Researcher: The target is a TonB family protein from Brevundimonas sp., possibly a single domain of it: MREPPRASLIRNPSWERQPTAEQMMRAYPGRALERGVAGSVALNCLVAADGVVSGCAVTGETPTGNGFGPAAQRLSRFFRVNPRTVDGAAEGSRVVINLRFVPPAE

The starting nanobody, numbered sequentially like the target, is: EVKLVESGGGLVQPGGSLRLSCAASGSVSSLDRMGWYRQTPGKQRDLVADIISDLLEIYGDSVKGRFTISRDNTKNTVYLQMNSLKPEDTAVYYCYGRDSSGNEYWGQGTQVTVSS

Modelled complex:
């Protein structure tokens, strides 16, 4: 009896590293920031060696057309999952990242 | 030196709501990140919600759409509005803070119990 290899999905990661305020500000889409537009993005990323994420697919983006998806993808390099957040090594799993960009108060 | 104090935990029925507060005191002008993590016995602390410089919110997948993080910068207080609570949300909720030098601070935790 053989089950297919099962890709683990980490829905509530224990983050070892997350973006800094400066990294986030550089990533905020310029026209959305100028217009005071907030945006939400969901990413599904592969967990690589040492917990760094890669290959992030945008699985949700609201609103579209404001650059939030690509911005979230650029931020993804600053995330690192704790290598011991699942049963065994996290490498090879996928992780969900739920982001909301919030414009500064006027 | 920063001290974080949580409040608002308690017992609530499924479907109910709670609002957690975390007040920061001490050298609070240097905090650029605050958030909430939760832990059940024998497990790691999991991200619930995090807010970075009031410009980025990050949510755990199991709570997105139900929980909302907010921050009152005039009081150095972060809030977690928890709606549509489920038994799976039962945990000790810890306030978390990080200053610009990279020092991390944790509150003592507040128990949230969702049970009929």
């Amino acid at each position: 009896m053989r089950e297919p290899p099962r890709a683990s999905l980490i829905r509530n990661p224990s983050w070892e590293r997350q973006p800094t305020a400066e990294q986030m500000m550089r990533a905020y889409p310029g026209r959305a920031l100028e217009r005071g537009v907030a945006g939400s993005v969901a990413l599904n990323c592969l967990v690589a060696a040492d917990g760094v994420v890669s290959g992030c697919a945008v699985t949700g983006e609201t609103p579209t057309g404001n650059g939030f998806g690509p911005a979230a993808q650029r931020l993804s390099r600053f995330f690192r999952v704790n290598p011991r957040t699942v049963d065994g090594a996290a490498e090879g799993s996928r992780v969900v990242i739920n982001l909301r960009f919030v414009p500064p108060a006027e | 030196e920063v001290k974080l104090v949580e409040s608002g935990g308690g017992l609530v029925q499924p479907g109910g709501s709670l609002r957690l507060s975390c007040a920061a005191s001490g050298s609070v002008s240097s905090l650029d990140r605050m958030g909430w993590y939760r832990q059940t016995p024998g497990k790691q602390r999991d991200l619930v919600a995090d807010i970075i410089s009031d410009l980025l919110e990050i949510y755990g997948d199991s709570v997105k759409g139900r929980f909302t993080i907010s921050r009152d910068n005039t009081k150095n207080t972060v809030y977690l509005q928890m709606n549509s609570l489920k038994p799976e949300d039962t945990a000790v909720y810890y306030c978390y803070g990080r200053d610009s030098s990279g020092n991390e601070y944790w509150g003592q935790g507040t128990q949230v119990t969702v049970s009929s």

Modeller: All structures here are computed, as is every judgement of whether a substitution strengthens, weakens or preserves binding; nothing is measured.

Researcher: How does L31F change affinity for the target?

Modeller: It probably raises it, so this design becomes the parent. Position 31, in CDR1, has no lasting contact with the target as leucine or phenylalanine. Nearby, the binder's I52 now touches the target's Q18, and its S53 touches the target's A21. The larger ring may act indirectly, by settling the neighbouring loops.

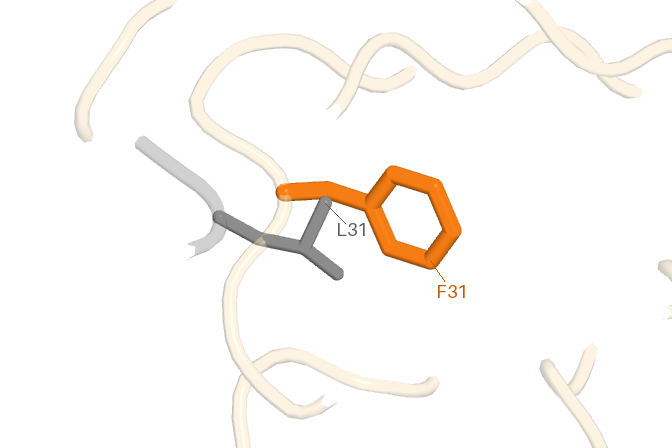
L31F, with no target residue close enough to draw; close-ups show the old side chain in gray, the new in orange and target residues in blue. In every panel, a dashed line is a polar contact in that particular model; only those that persist from model to model count as bonds in the text.

Researcher: Does E57Y gain or lose affinity compared with the parent?

Modeller: It is predicted to lose affinity. E57, in CDR2, pairs its backbone with the target's strand at R100, forms a salt bridge with that arginine and leans against the target's V102. Tyrosine keeps the backbone hydrogen bond and the V102 contact but has no charge, so the missing salt bridge is the likely cost.

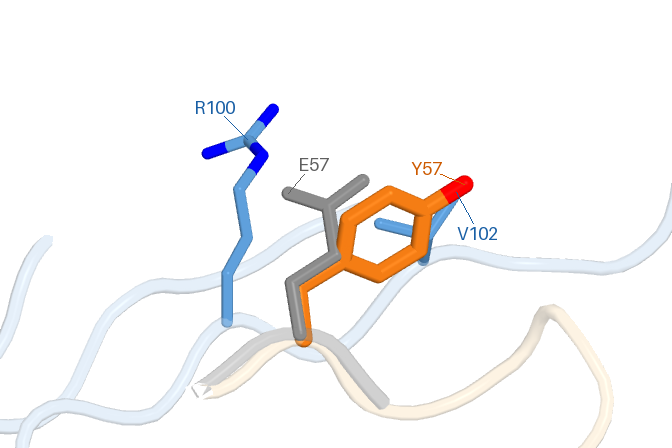
E57Y beside the target's R100 and V102.

Researcher: True or false: D50G/L56K makes the nanobody a weaker binder.

Modeller: True, it is predicted to be far weaker, with no reliable placement on the target. Both positions are in CDR2. In the parent, D50 makes no stable contact, while L56 nestles against the target's M24 and L99. Burying a charged lysine among such oily side chains is usually costly, but glycine could also loosen CDR2, and the two effects cannot be separated.

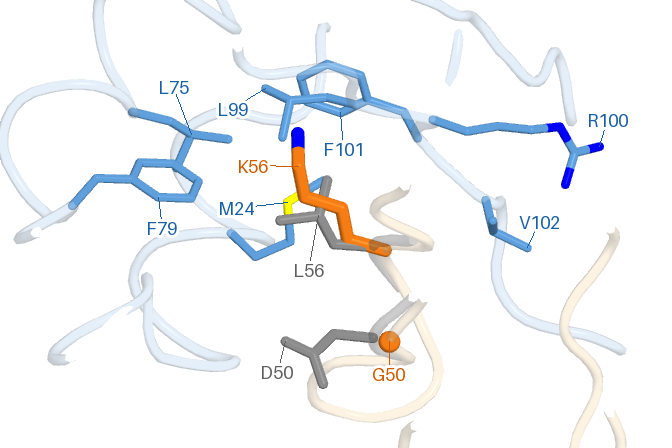
D50G/L56K laid onto the parent's pose, near target residues including M24, L99 and F101.

Researcher: What does S53A/G102L do to affinity?

Modeller: It probably raises it, and both substitutions are carried forward. In CDR2, alanine keeps serine's contact with the target's helical A21, a nonpolar partner that should suit a methyl group. Position 102, in CDR3, holds no steady contact before or after. Elsewhere, the binder's D32 reaches A21, and its framework R45 and L47 gain backbone hydrogen bonds to the target's S14 and P13, though I52 leaves Q18. Neither substitution can be credited alone.

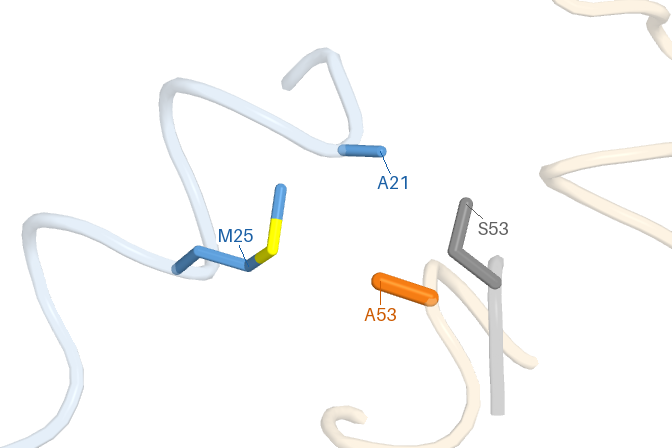
S53A beside the target's A21 and M25.

Researcher: Explain whether Y59Q gains or loses affinity.

Modeller: It loses affinity in the prediction. This CDR2 residue hydrogen-bonds to the target's N98 through its backbone, and glutamine does the same. The binder's I52 slips off the target's P19, but the contacts at 59 itself do not explain the drop. Perhaps the ring supports the nanobody's own structure.

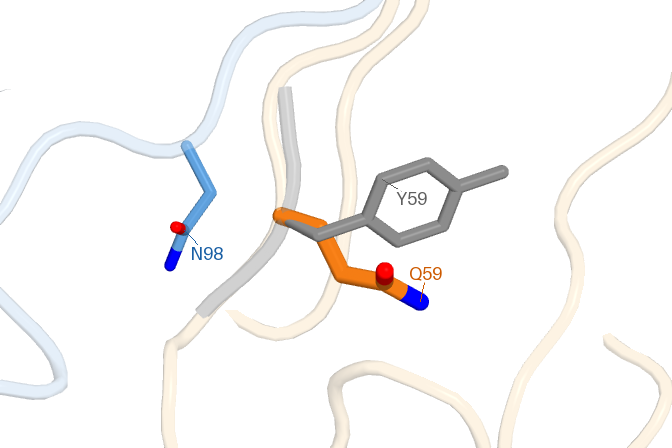
Y59Q beside the target's N98.

Researcher: True or false: L56I weakens binding.

Modeller: True, the modelled binding is much weaker. Leucine sits among the target's M24, L99 and F101, whereas isoleucine misses L99. The binder's L55 also loses M24, its I52 shifts from P19 to M24, and its R98 loses a hydrogen bond to the P19 backbone. Isoleucine is similarly hydrophobic but branches closer to the backbone, which suggests that this pocket selects for shape.

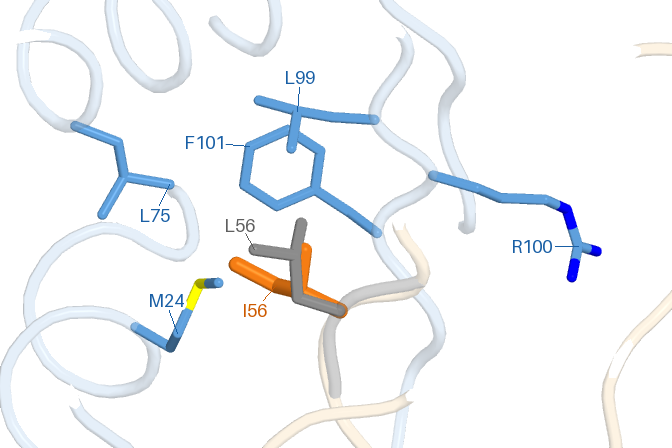
L56I among target residues including M24, L99 and F101.

Researcher: How does A53G affect affinity?

Modeller: It probably lowers it. Without the methyl group, position 53 only grazes the target's A21. The binder's I52 picks up Q18 and T20, but its D32 loses A21, L56 loses F101 and R98 loses its bond to P19. The methyl plausibly helps seat CDR2 against the helix, and glycine's flexibility may add to the cost.

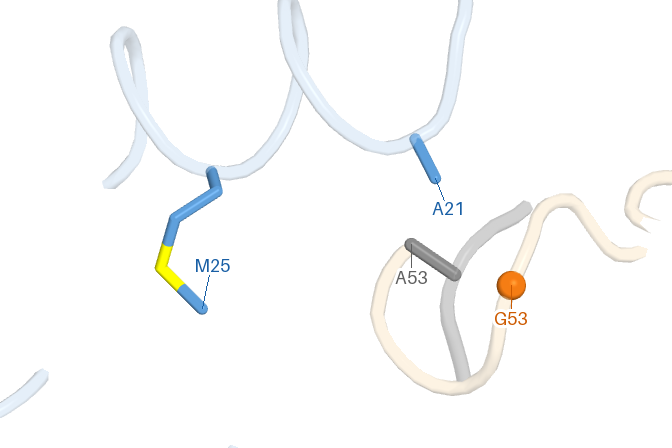
A53G beside the target's A21 and M25.

Researcher: Is affinity gained or lost with R98S?

Modeller: Neither; predicted affinity is about the same, and the parent stays. The binder's R98, in CDR3, hydrogen-bonds to the backbone of the target's P19. Serine makes no lasting contact, and the binder's R33 also comes away from Q18. These contacts seem to be worth little here, perhaps because water can replace such a hydrogen bond.

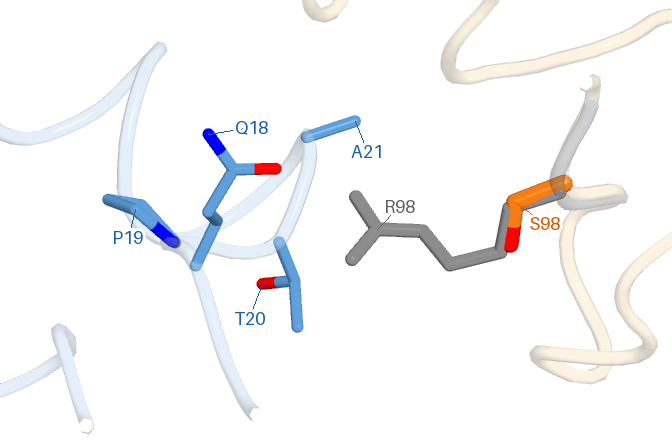
R98S near the target's Q18, P19, T20 and A21.

Researcher: True or false: D50E makes a weaker binder.

Modeller: True, it is expected to be weaker. In this parent D50 hydrogen-bonds to the target's Q18, and glutamate does too. The binder's I52 gains Q18, but D32 loses A21, and R45 and L47 lose their backbone bonds to the target's S14 and P13. The longer side chain may keep its bond only by nudging the nanobody out of position.

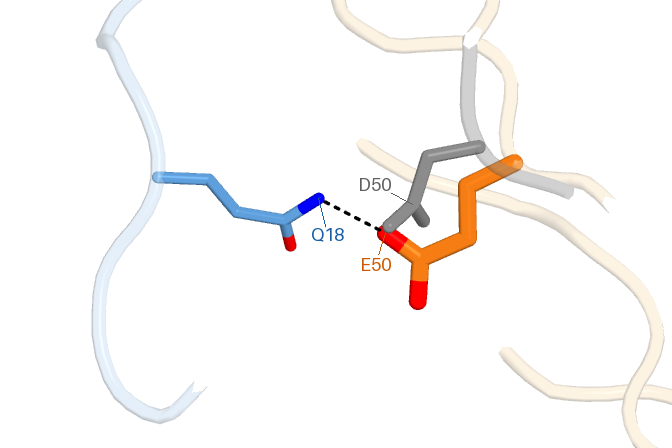
D50E beside the target's Q18.

Researcher: How does E57D/L102V change affinity?

Modeller: It probably lowers it sharply. Aspartate retains the backbone bond and salt bridge with the target's R100, but no longer touches the target's V102. The binder's position 102 makes no steady contact as leucine or valine. The contacts with A21, S14 and P13 that D50E lost disappear again, while I52 gains Q18. Together with E57Y, this hints that 57 needs both charge and reach, although L102V may share the responsibility.

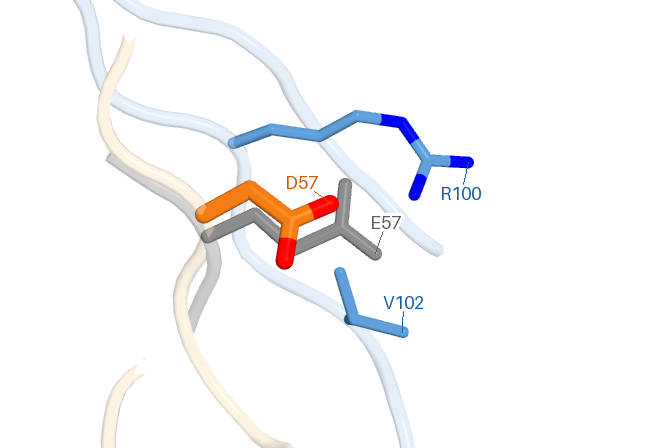
E57D beside the target's R100 and V102.

Researcher: Does D50G/L55F gain or lose affinity against the parent?

Modeller: It is predicted to lose a great deal. Glycine gives up the hydrogen bond to the target's Q18. L55, in CDR2, lies against the target's M24, M25, Y28 and P104; phenylalanine keeps M25, P104 and the backbone bond to V102, but loses M24 and Y28. The binder's R33 and I58 gain contacts with P19 and W15, while D32, R45 and L47 lose theirs with A21, S14 and W15. A flat ring may fit this hollow poorly, but either substitution could drive the loss.

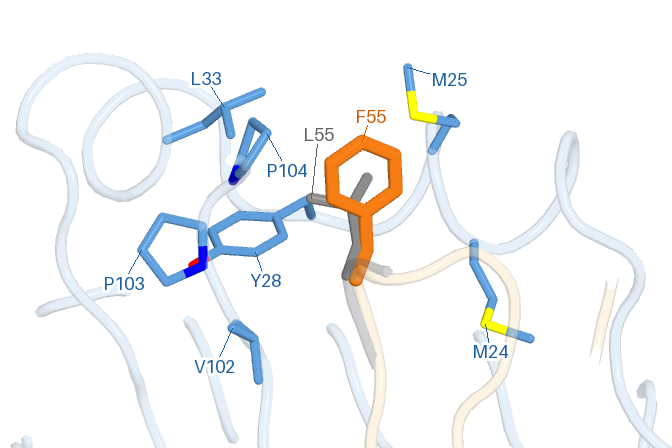
L55F among target residues including M24, M25, Y28 and P104.

Researcher: True or false: R33A weakens binding.

Modeller: False, the predicted binding is stronger, and this design is the new parent. R33, in CDR1, rests against the target's Q18, and alanine gives that up. In exchange, the binder's R98 hydrogen-bonds to the Q18 backbone and its L102 reaches the target's T20. Removing a bulky, charged side chain may let CDR3 approach this target loop.

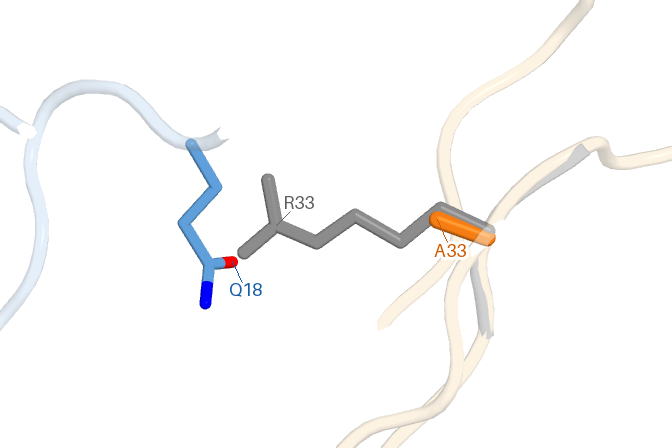
R33A beside the target's Q18.

Researcher: What happens to affinity with D50S/I52R?

Modeller: It probably falls steeply. Serine still hydrogen-bonds to the target's Q18. I52, in CDR2, simply touches Q18, whereas arginine lies along Q18 and P19 and hydrogen-bonds to both. However, the binder's D32 loses A21, R45 loses S14 and L55 loses Y28. The pair removes a negative charge and adds a positive one, and the new bonds may not repay the cost of burying it. Neither substitution is isolated.

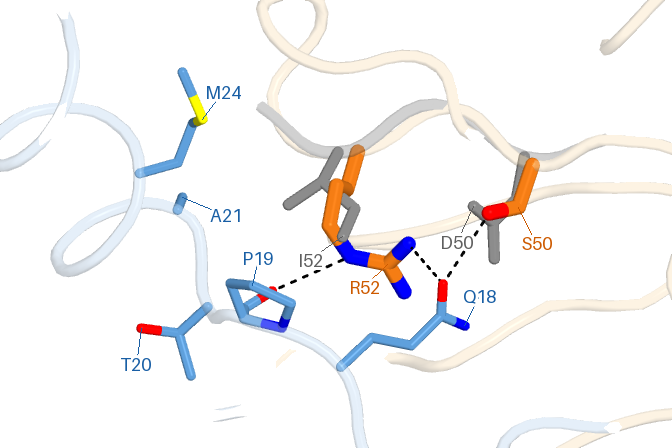
D50S/I52R near target residues including Q18 and P19.

Researcher: Explain whether L56W gains or loses affinity.

Modeller: It loses heavily in the prediction. Tryptophan keeps leucine's contacts with the target's M24, L99 and F101, adds A27, Y28 and L75, and hydrogen-bonds to the M24 backbone. Meanwhile the binder's I52 gains M24, L55 loses it, and framework Q44 leaves the target's T85. The large ring may wedge the partners apart. As with isoleucine, being hydrophobic seems insufficient without leucine's shape.

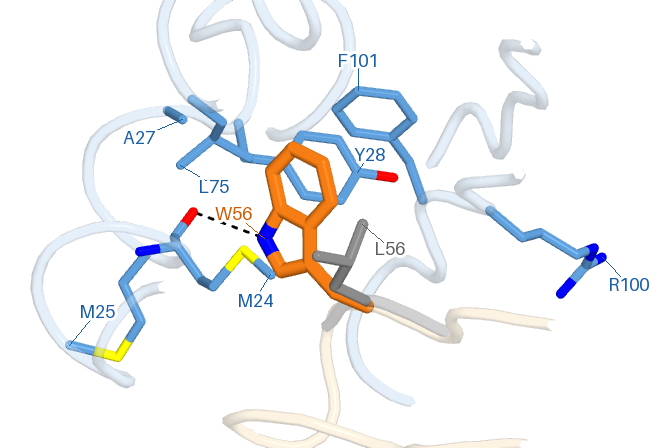
L56W among target residues including M24, A27, Y28, L75 and F101.

Researcher: True or false: D32Y makes a weaker binder.

Modeller: True, it is predicted to be far weaker. D32, in CDR1, touches the target's A21. Tyrosine covers T20 and A21 and hydrogen-bonds to the P19 and A21 backbone, and the binder's Y37 gains S14. But CDR3 lets go: R98 loses its bonds to Q18 and P19, and L102 leaves T20. The ring may crowd that loop out. Since R98S mattered little earlier, the lost hydrogen bonds may be only part of the reason.

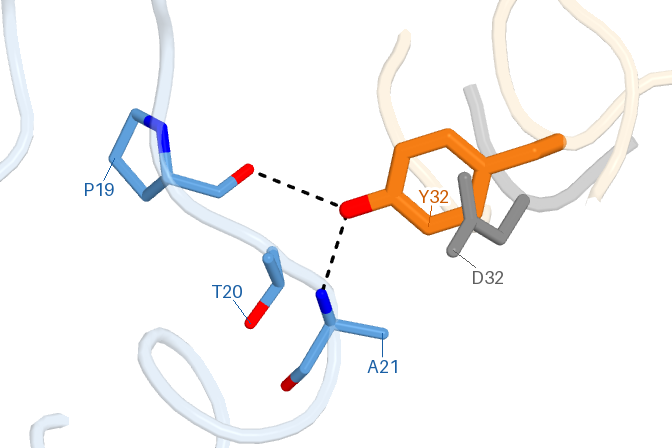
D32Y beside the target's P19, T20 and A21.

Researcher: How does V28I change affinity?

Modeller: It probably leaves it about unchanged, so the parent stays. Neither residue at this CDR1 position has a steady target contact, and a conservative swap away from the interface has little to disturb.

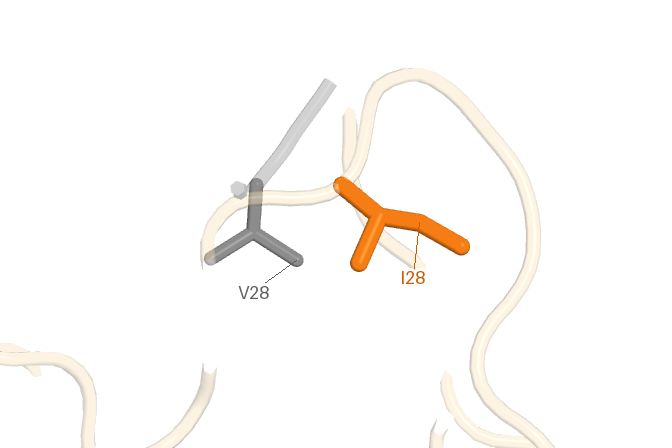
V28I, with no target residue close enough to draw.

Researcher: Does L55G gain or lose affinity?

Modeller: It is predicted to lose a great deal, and no dependable bound arrangement emerges. Glycine removes the side chain that lies against the target's M24, M25, Y28 and P104, and may loosen the backbone that pairs with its V102. This suggests that L55 is a hydrophobic anchor.

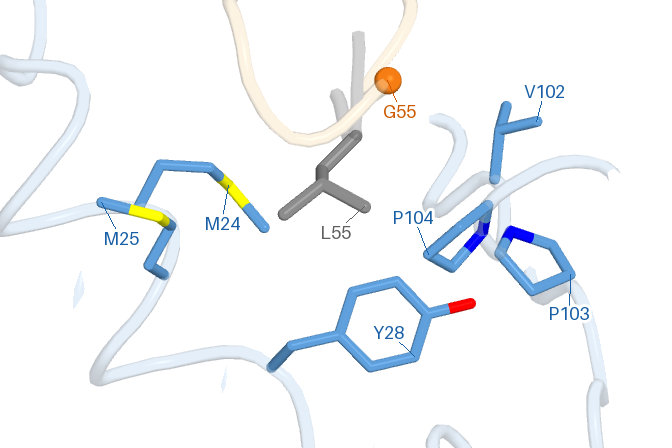
L55G laid onto the parent's pose, near target residues including M24, M25, Y28 and P104.

Researcher: Which design is best overall?

Modeller: L31F/R33A/S53A/G102L, which has a confidently modelled interface and is predicted to bind far better than the starting nanobody.

Its sequence is: EVKLVESGGGLVQPGGSLRLSCAASGSVSSFDAMGWYRQTPGKQRDLVADIIADLLEIYGDSVKGRFTISRDNTKNTVYLQMNSLKPEDTAVYYCYGRDSSLNEYWGQGTQVTVSS

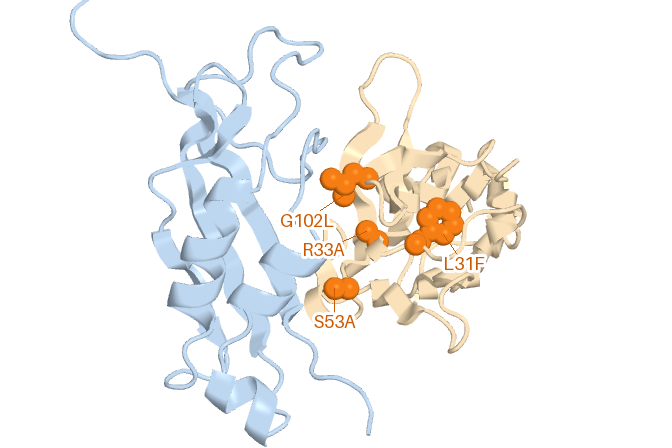
The final complex, with the target in pale blue, the binder in pale orange and the side chains that differ from the start as orange spheres.

Researcher: What does this target want from a binder?

Modeller: The predictions favor a CDR2 that pairs with the target's strand, through the backbones of the binder's L55, E57 and Y59 and the target's V102, R100 and N98. They favor leucine at 55 and 56 for the hydrophobic patch around the target's M24, a long acidic side chain at 57 for R100, and keeping tyrosine at 59. The binder's I58 covers the target's F79 and L99, and framework residues 44 to 47, 61, 62 and 64 extend the interface, including a salt bridge from D61 to the target's R11, though none of these was varied.

Facing the target's Q18 to A21, the predictions favor compact side chains: alanine at 33 and 53, and aspartate at 32 and 50. Phenylalanine at 31 seems to help indirectly, while leucine at 102 was never changed alone. They disfavor glycine at 53 or 55, a differently shaped residue at 56, losing the charge at 57, and bulky rings at 32 or 56, whose extra contacts come with weaker predicted binding.